Side-chain swaps in a minibinder against ribosome-binding factor A

The starting design was an 81-residue helical minibinder, set against bacterial ribosome-binding factor A mainly through its second and third helices. All structures and outcomes here were computed, and none was measured.

Target sequence: MSRQQRISSLLKTEISTLLIKKINDDRIGFISITDIKLSSDLAHAWVYYSQIGNEQEKERTKKGLASATKFIHAELSKMIRYMSIPKLHFRFDESLEKGIKLSKKIDEISQ

Starting binder sequence: MLLELVEEFIEELIEKAKDKQVRRYLRRILRQARRYKDNVEAFFEMALEFFAENFPDDEEFQKIYKKYKKKYDELIKEEEQ

Predicted structure:
């Protein structure tokens, strides 16, 4: 595994743990971290997450994650002391919804 | 029936959870599953994958995951027939 892949995997695990055990913001619904993409200079991390819910629930989660970002960064910095933690950018992962739409379109064509 | 299976899965996880914070998180997920009745299949798939992936060393959670993954797969097969 490359250095960036190792860092991404570590961050994914630790962010998931923080969301489960240390984040008590009711706006944040049930989410799964699907991927973390790092900038080449390791200054930025895009944290992709999935969520099943209506648009109101997704918007509340977006706001809750934005509010929790500073806390999450601080906790990661305490736990992973041998490196600087990238600035975190939470992004909704549209892959599941896009895959469903494409699947339905293919089914309609192949009838 | 699929919602009932999701509820049973989460309830068994709550029963066997060793950490108070994990139990609280699971109860929050259970409340969300009960409120959100659209696309229960996607919700269950995400939950199964989430707990399998995030608790790899929890023997009780892994046993519960395998039990409910099997039940889920059989239920989906029956619906496809």
């Amino acid at each position: 595994m490359s250095r960036q892949q190792r860092i991404s995997s570590l961050l994914k695990t630790e962010i998931s743990t923080l969301l489960i055990k240390k984040i008590n913001d009711d706006r944040i619904g049930f989410i799964s971290i699907t991927d973390i993409k790092l900038s080449s200079d390791l200054a930025h991390a895009w944290v992709y997450y999935s969520q099943i819910g209506n648009e109101q629930e997704k918007e509340r989660t977006k706001k809750g994650l934005a509010s929790a970002t500073k806390f999450i960064h601080a906790e990661l910095s305490k736990m992973i002391r041998y490196m600087s933690i990238p600035k975190l950018h939470f992004r909704f992962d549209e892959s599941l919804e896009k895959g469903i739409k494409l699947s339905k379109k293919i089914d309609e064509i192949s009838q | 029936m699929l919602l009932e299976l999701v509820e049973e899965f989460i309830e068994e996880l709550i029963e066997k959870a060793k950490d108070k914070q994990v139990r609280r998180y699971l109860r929050r997920i259970l409340r969300q599953a009960r409120r959100y009745k659209d696309n229960v299949e996607a919700f269950f798939e995400m939950a199964l994958e989430f707990f399998a992936e995030n608790f790899p060393d929890d023997e009780e959670f892994q046993k519960i995951y395998k039990k409910y993954k099997k039940k889920y797969d059989e239920l989906i097969k029956e619906e496809e027939q």

The binder's Tyr25, Ile29, Phe43, Met46, Ala47 and Phe50 gathered around Phe30, on a target loop. On one side, binder Tyr25, Phe50 and Phe55 met Ile20 of a target helix. On the other, binder Tyr36, Ala42 and Phe43 met Ile52 of another target loop. Binder Asp19 and Glu53 formed salt bridges with target Lys21 and Lys12, respectively. Each trial was made on the running best and compared with it.

Trial 1. The predicted binding outcome for M46I was a large loss. Met46, on the binder's third helix, had lain against target Phe30, Ser32, Ser50 and Gln51. With isoleucine, the binder could not be placed reliably. Both residues are hydrophobic, but isoleucine is shorter and branches next to the backbone, so it probably lacked the reach for this site.

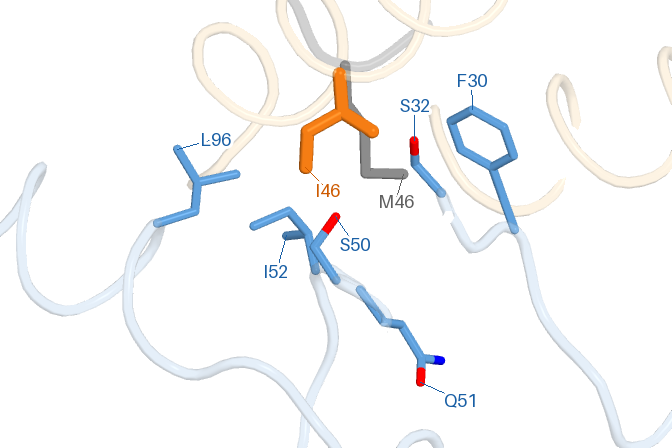
M46I near target Phe30, Ser32, Ser50 and Gln51, with the old side chain gray, the new one orange and target residues blue. The close-ups each come from a single predicted structure, whose polar contacts are dashed; some don't hold up in repeat predictions, and the text doesn't count them.

Trial 2. Carrying Q21D+Q32A+F43H, the binder was predicted to interact far more weakly than the running best. Its Gln21 had touched target Lys21, its Gln32 had hydrogen-bonded to the backbone of target Phe30, and its Phe43 had rested on Phe30 and Ile52. No dependable binding arrangement emerged. Polar histidine may have suited that oily patch poorly, but the swaps could not be judged separately.

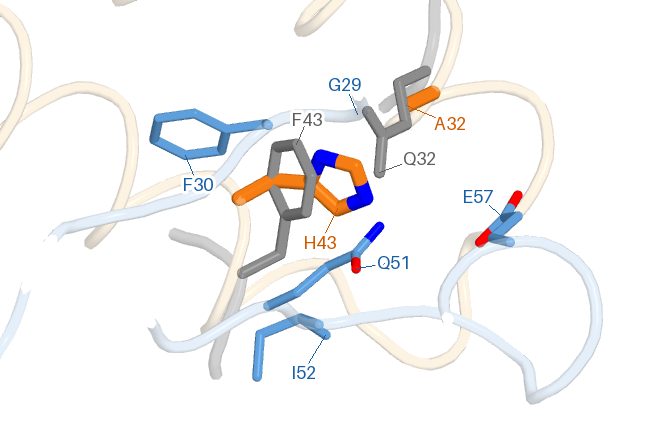
Q32A+F43H, laid onto the earlier design's pose, near target Gly29, Phe30 and Ile52.

Trial 3. Honestly, the F43L mutant looked like a long step backward in the prediction. Binder Phe43 had spanned target Phe30 and Ile52, whereas leucine only grazed Ile52. A new hydrogen bond from binder Tyr25 to the backbone of target Ile31 did not compensate. The position apparently needed the ring's size and flat face as well as its hydrophobicity.

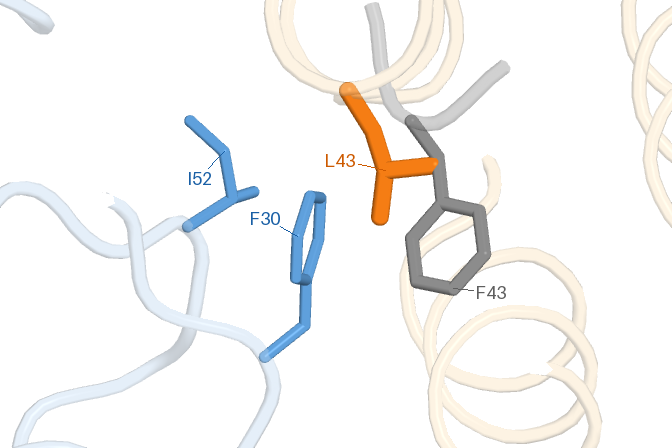
F43L beside target Phe30 and Ile52.

Trial 4. For Q32E+F43I+N54D, the computed outcome was a heavy loss, and the binder's placement became uncertain. It had given up the ring at 43 again, along with the Gln32 amide that bonded to the target backbone and a loop asparagine lying close to target Ser16 and Ile20. Given trial 3, losing the ring was a plausible cause, though the added negative charges may also have mattered.

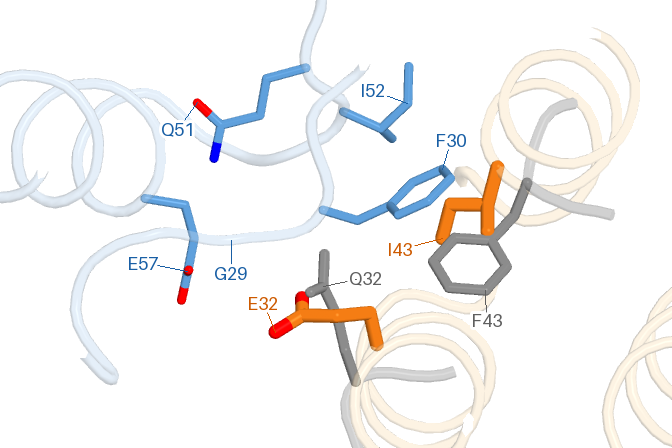
Q32E+F43I near target Gly29, Phe30 and Ile52.

Trial 5. With A42L+F50Y+E53D, the modelled interaction was much weaker than that of the running best. All these swaps lay on the binder's third helix, where Ala42 had met target Ile52, Phe50 had covered Ile20, Phe30 and Ser32, and Glu53 had paired with Lys12. The variant had no trustworthy position on the target. Crowding from leucine, a buried tyrosine hydroxyl or the shorter reach of aspartate could each have contributed.

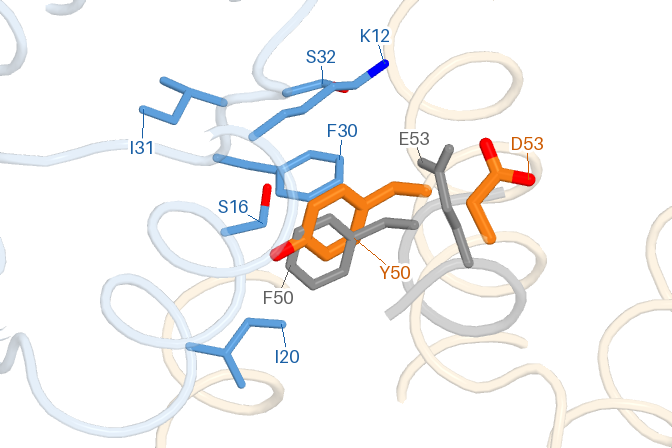
F50Y+E53D near target Lys12, Ile20, Phe30 and Ser32.

Trial 6. The N54S mutant looked like a major setback for predicted binding. Binder Asn54 had only brushed target Ser16 and Ile20, and serine likewise brushed Ser16 and Thr17, so the local contacts did not explain the result. Elsewhere, the salt bridges to target Lys21 and Lys12 disappeared while other packing contacts formed. Asparagine may have helped shape the loop after the third helix.

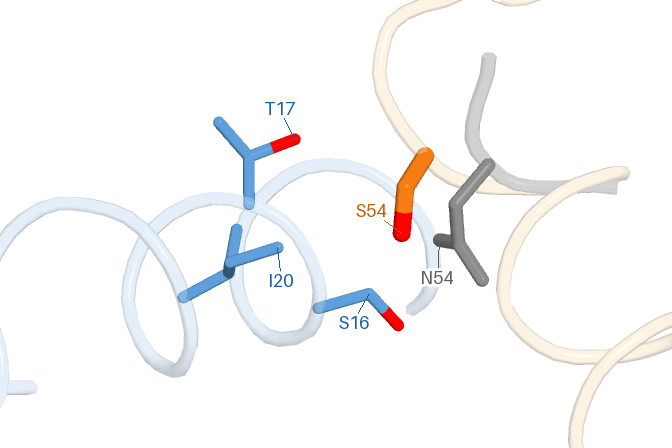
N54S near target Ser16, Thr17 and Ile20.

Trial 7. The outcome predicted for R24K+Y36F+F50L was a steep loss. Binder Lys24 kept the arginine's hydrogen bond to target Asn24. Binder Phe36 met target Gly53 and Glu57, where tyrosine had met Ile52, Gly53 and Asn54. Binder Leu50 held target Ile20 and Phe30 but missed Ser32. The binder's Met46 also lost target Ser50 and Gln51, and its Asp19 salt bridge broke. Thinner central packing was a possible cause, although no swap was isolated.

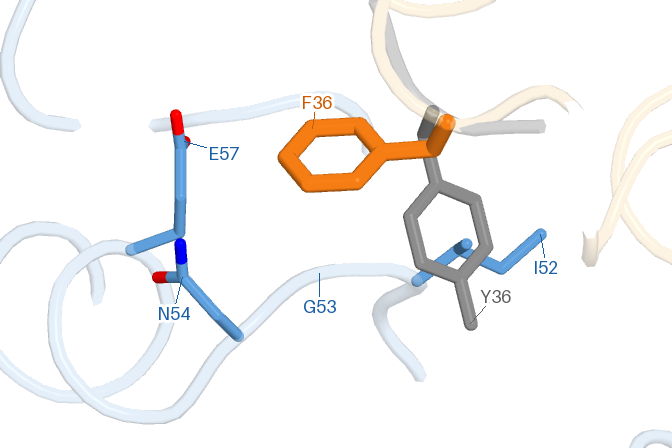
Y36F, with the old binder laid onto the new pose, near target Ile52, Gly53, Asn54 and Glu57.

Trial 8. Carrying E49N, the binder formed a predicted interaction that roughly matched that of the running best. Position 49 lay on its third helix, but neither residue there made lasting contact with the target, which probably explained why the charge was dispensable. Binder Gln32 picked up a contact with target Gly29 to no evident benefit. The swap was not kept.

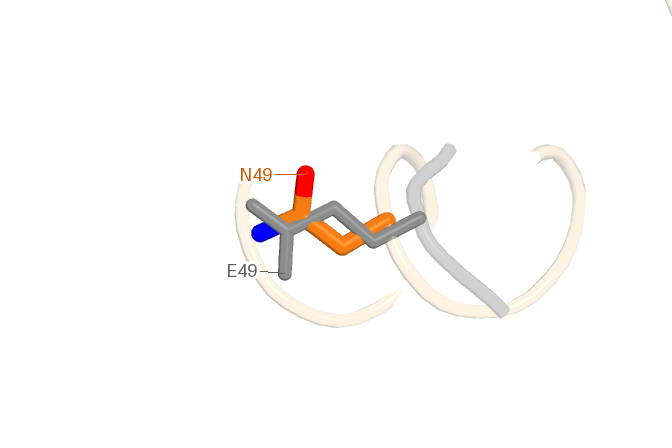
E49N, with no target residue close enough to be drawn.

Trial 9. The R28T mutant looked like a step backward in modelled binding. Arg28, on the binder's second helix, had hovered by the target stretch from Ile23 to Ile28, which includes Asp25 and Asp26. Threonine touched target Gly29, and hydrogen bonds to the target backbone appeared elsewhere, but the binder's Asp19 salt bridge was lost. A long, positive side chain may have been the better neighbor for those aspartates.

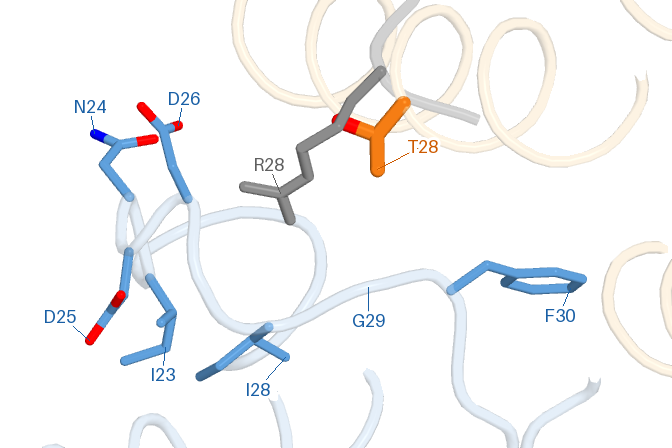
R28T near target Asp25, Asp26, Ile28 and Gly29.

Trial 10. For I29A, the computed binding outcome was a large loss. Alanine on the binder's second helix still touched target Phe30, as isoleucine had. However, binder Gln32 lost its backbone hydrogen bond and Met46 lost target Gln51, while Tyr25 gained a bond to the backbone of target Ile31. The smaller side chain probably left a gap beside Phe30, loosening the surrounding fit.

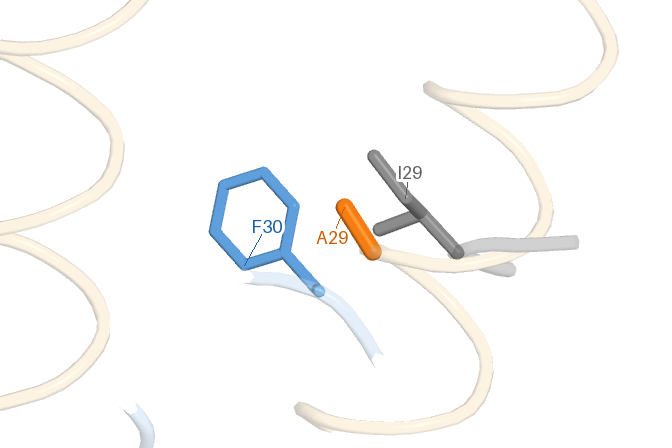
I29A beside target Phe30.

Trial 11. With Q32W+N39R+N54A, the binder was expected to hold the target far more weakly than the running best did. Its Trp32 traded a backbone hydrogen bond for contact with target Gly29 and Glu57, its Arg39 settled against Ile52, and its Ala54 stayed marginal. Some packing was gained elsewhere, but the Asp19 salt bridge went. Replacing binder Asn54 had been costly alone in trial 6, so it was a suspect here too.

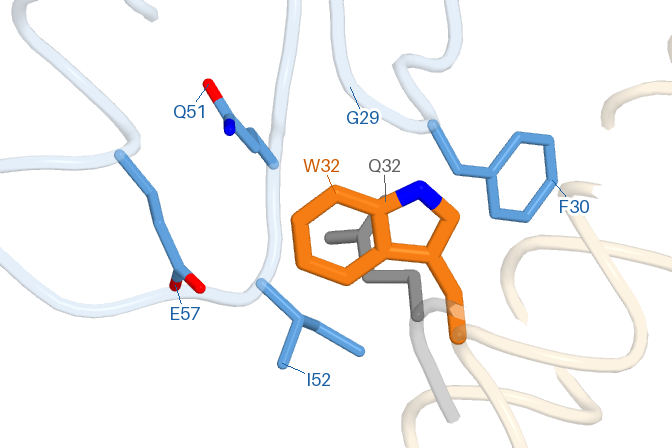
Q32W near target Gly29, Phe30 and Glu57.

Trial 12. Honestly, the M46F mutant looked like an improvement in predicted binding. Phenylalanine kept the methionine's contacts with target Phe30, Ser32, Ser50 and Gln51, and reached Ile31 and Ile52 as well. The broad ring seemed to fill the space between the target's strands and loops more fully, enough to outweigh losing the salt bridge from binder Glu53 to target Lys12. This variant became the running best.

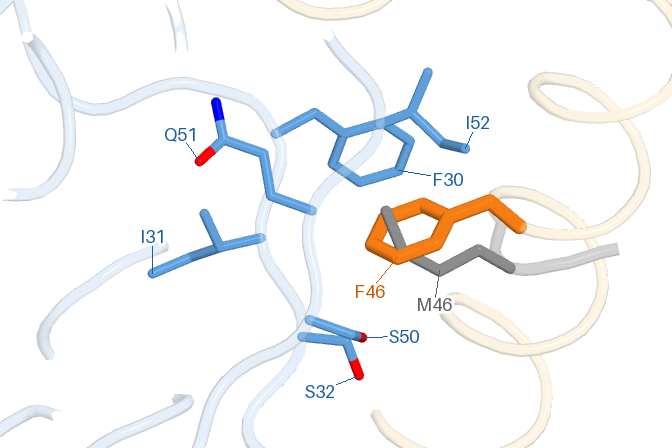
M46F among target Phe30, Ile31, Ser32, Ser50, Gln51 and Ile52.

Trial 13. The modelled outcome for E8D, against the new running best, was a wash. Position 8 sat on the binder's first helix, and neither acid engaged the target steadily. Shortening the side chain while keeping its charge left the contacts unchanged, and the swap was set aside.

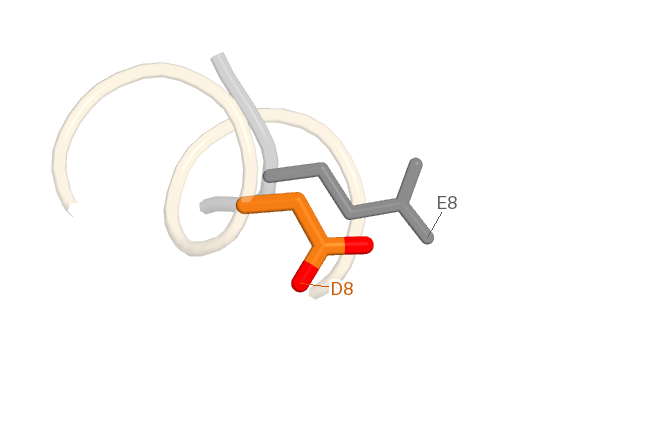
E8D, with no target residue near enough to be drawn.

Trial 14. Carrying Q32S, the binder had a predicted interaction about as strong as that of the running best. Serine dropped the hydrogen bond from binder Gln32 to the backbone of target Phe30 and formed nothing lasting in its place. That bond therefore seemed to contribute little, at least with Phe46 in the binder. Glutamine was retained.

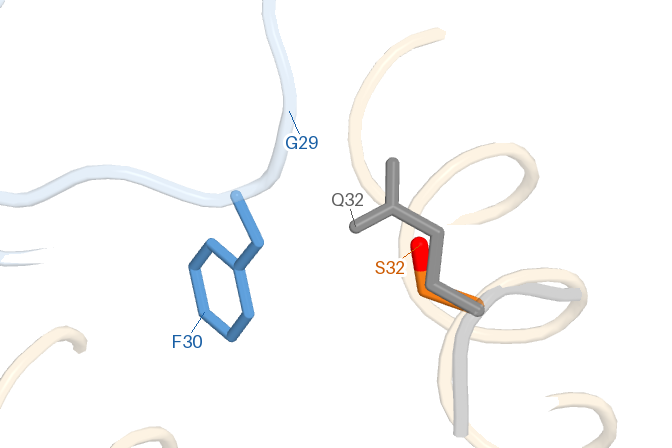
Q32S near target Gly29 and Phe30.

Trial 15. In the prediction, the F55M mutant looked like a big step backward. Phe55, in the loop after the binder's third helix, had leaned on target Ile20, and methionine failed to keep that contact. A rigid ring probably covered this hydrophobic spot better than a flexible chain could.

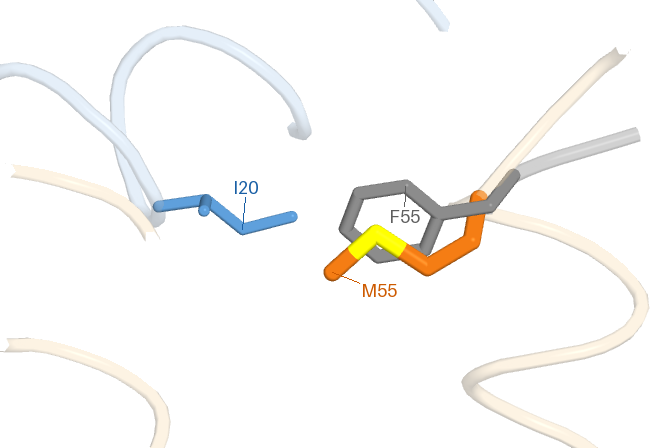
F55M beside target Ile20.

Trial 16. The computed binding outcome for V22I was essentially a draw. On the binder's second helix, both valine and isoleucine lay against target Lys21. The extra carbon found no new partner, and the swap was not carried forward.

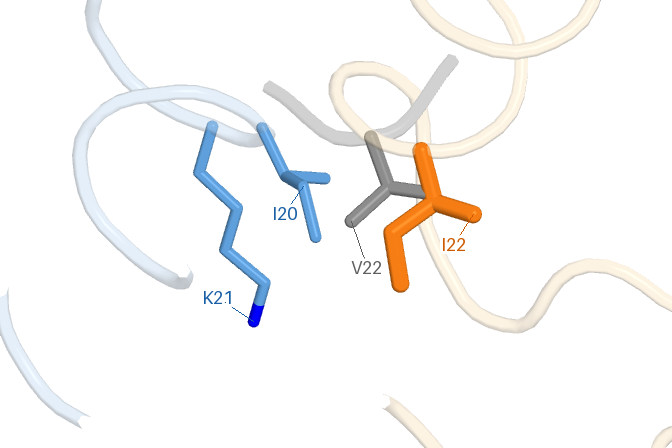
V22I near target Ile20 and Lys21.

Trial 17. With F46V, the predicted interaction was far weaker than that of the running best. The binder lost the ring that had stretched from target Phe30 to Ile52, and no credible placement remained. Valine, like isoleucine in trial 1, is short and branched at its first side-chain carbon, which reinforced the inference that this position needed reach.

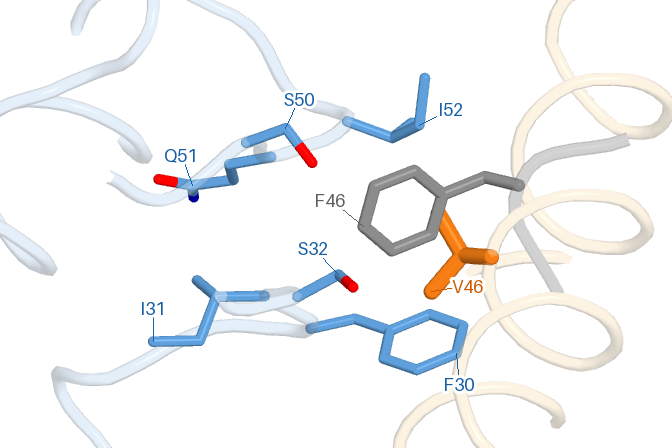
F46V, laid onto the earlier design's pose, near target Phe30, Ser32, Ser50 and Ile52.

Trial 18. The Q21H+R28K+Y36N mutant looked like a step forward in modelled binding. Binder His21 kept the glutamine's contact with target Lys21 and added a hydrogen bond to its backbone. Binder Lys28 preserved both the positive charge and the hydrogen bond that arginine by then made to the backbone of target Ile28, and it also touched Gly29. Binder Asn36 largely gave up the tyrosine's hold on target Ile52 and Gly53. No swap could be credited alone, and they were carried forward together in the new running best.

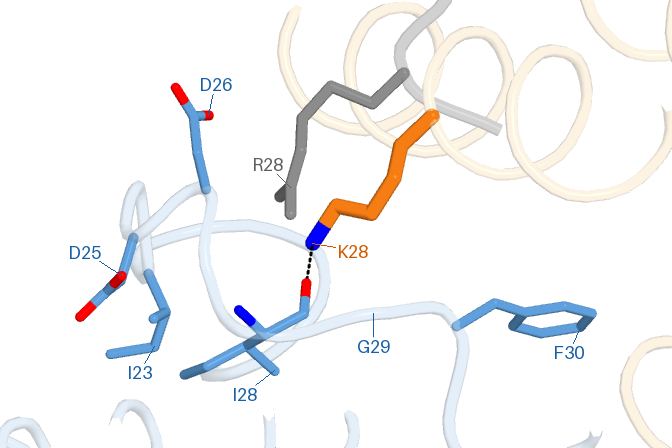
R28K near target Asp25, Asp26, Ile28 and Gly29.

Trial 19. The predicted outcome for F43P was a severe loss. The binder's ring against target Phe30 and Ile52 was gone, and the complex could not be modelled with confidence. Proline also lacks the backbone NH used in helical hydrogen bonding, so it may have distorted the third helix too.

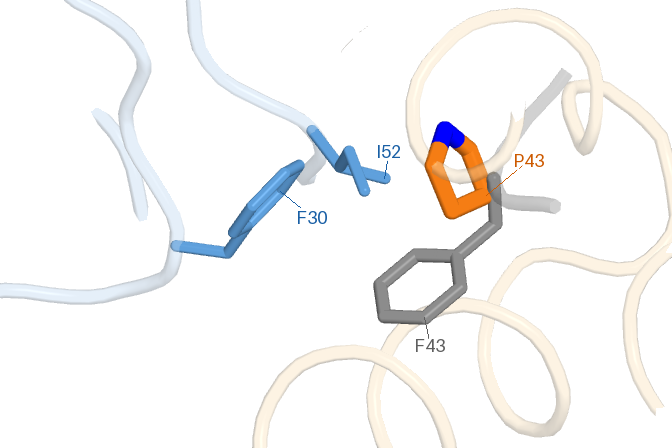
F43P near target Phe30 and Ile52.

The overall best was the design from trial 18, carrying Q21H+R28K+Y36N+M46F. It was predicted to bind better than the start, with a confidently modelled interface in which binder Phe46 also reached target Leu96 and the salt bridge to target Lys12 was back.

Final binder sequence: MLLELVEEFIEELIEKAKDKHVRRYLRKILRQARRNKDNVEAFFEFALEFFAENFPDDEEFQKIYKKYKKKYDELIKEEEQ

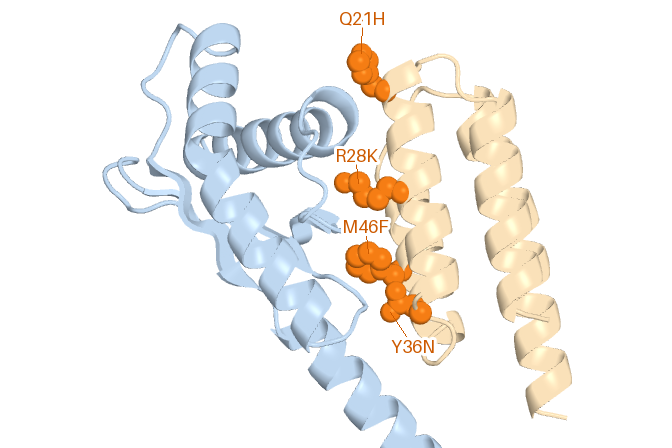
The final complex, with the target pale blue, the binder pale orange and side chains that differ from the start as orange spheres.

For this target, the predictions favored large hydrophobic side chains over Phe30 and the flanking Ile20 and Ile52. In the binder, that meant phenylalanine at 43, 46 and 55 and the bulk of isoleucine at 29. Binder Tyr25 and Phe50 belonged to the same cluster, though neither was tested alone. At the rim, the predictions favored keeping binder Asn54 and a long, positive residue at 28, near the target's aspartates. Binder His21 and Asn36 were supported only in combination with Lys28, while positions 8, 22, 32 and 49 each tolerated a modest swap. The changes to avoid were short, branched residues at 46, loss of the ring at 43 or 55, and trimming 29 to alanine, even though such swaps could leave the surface hydrophobic.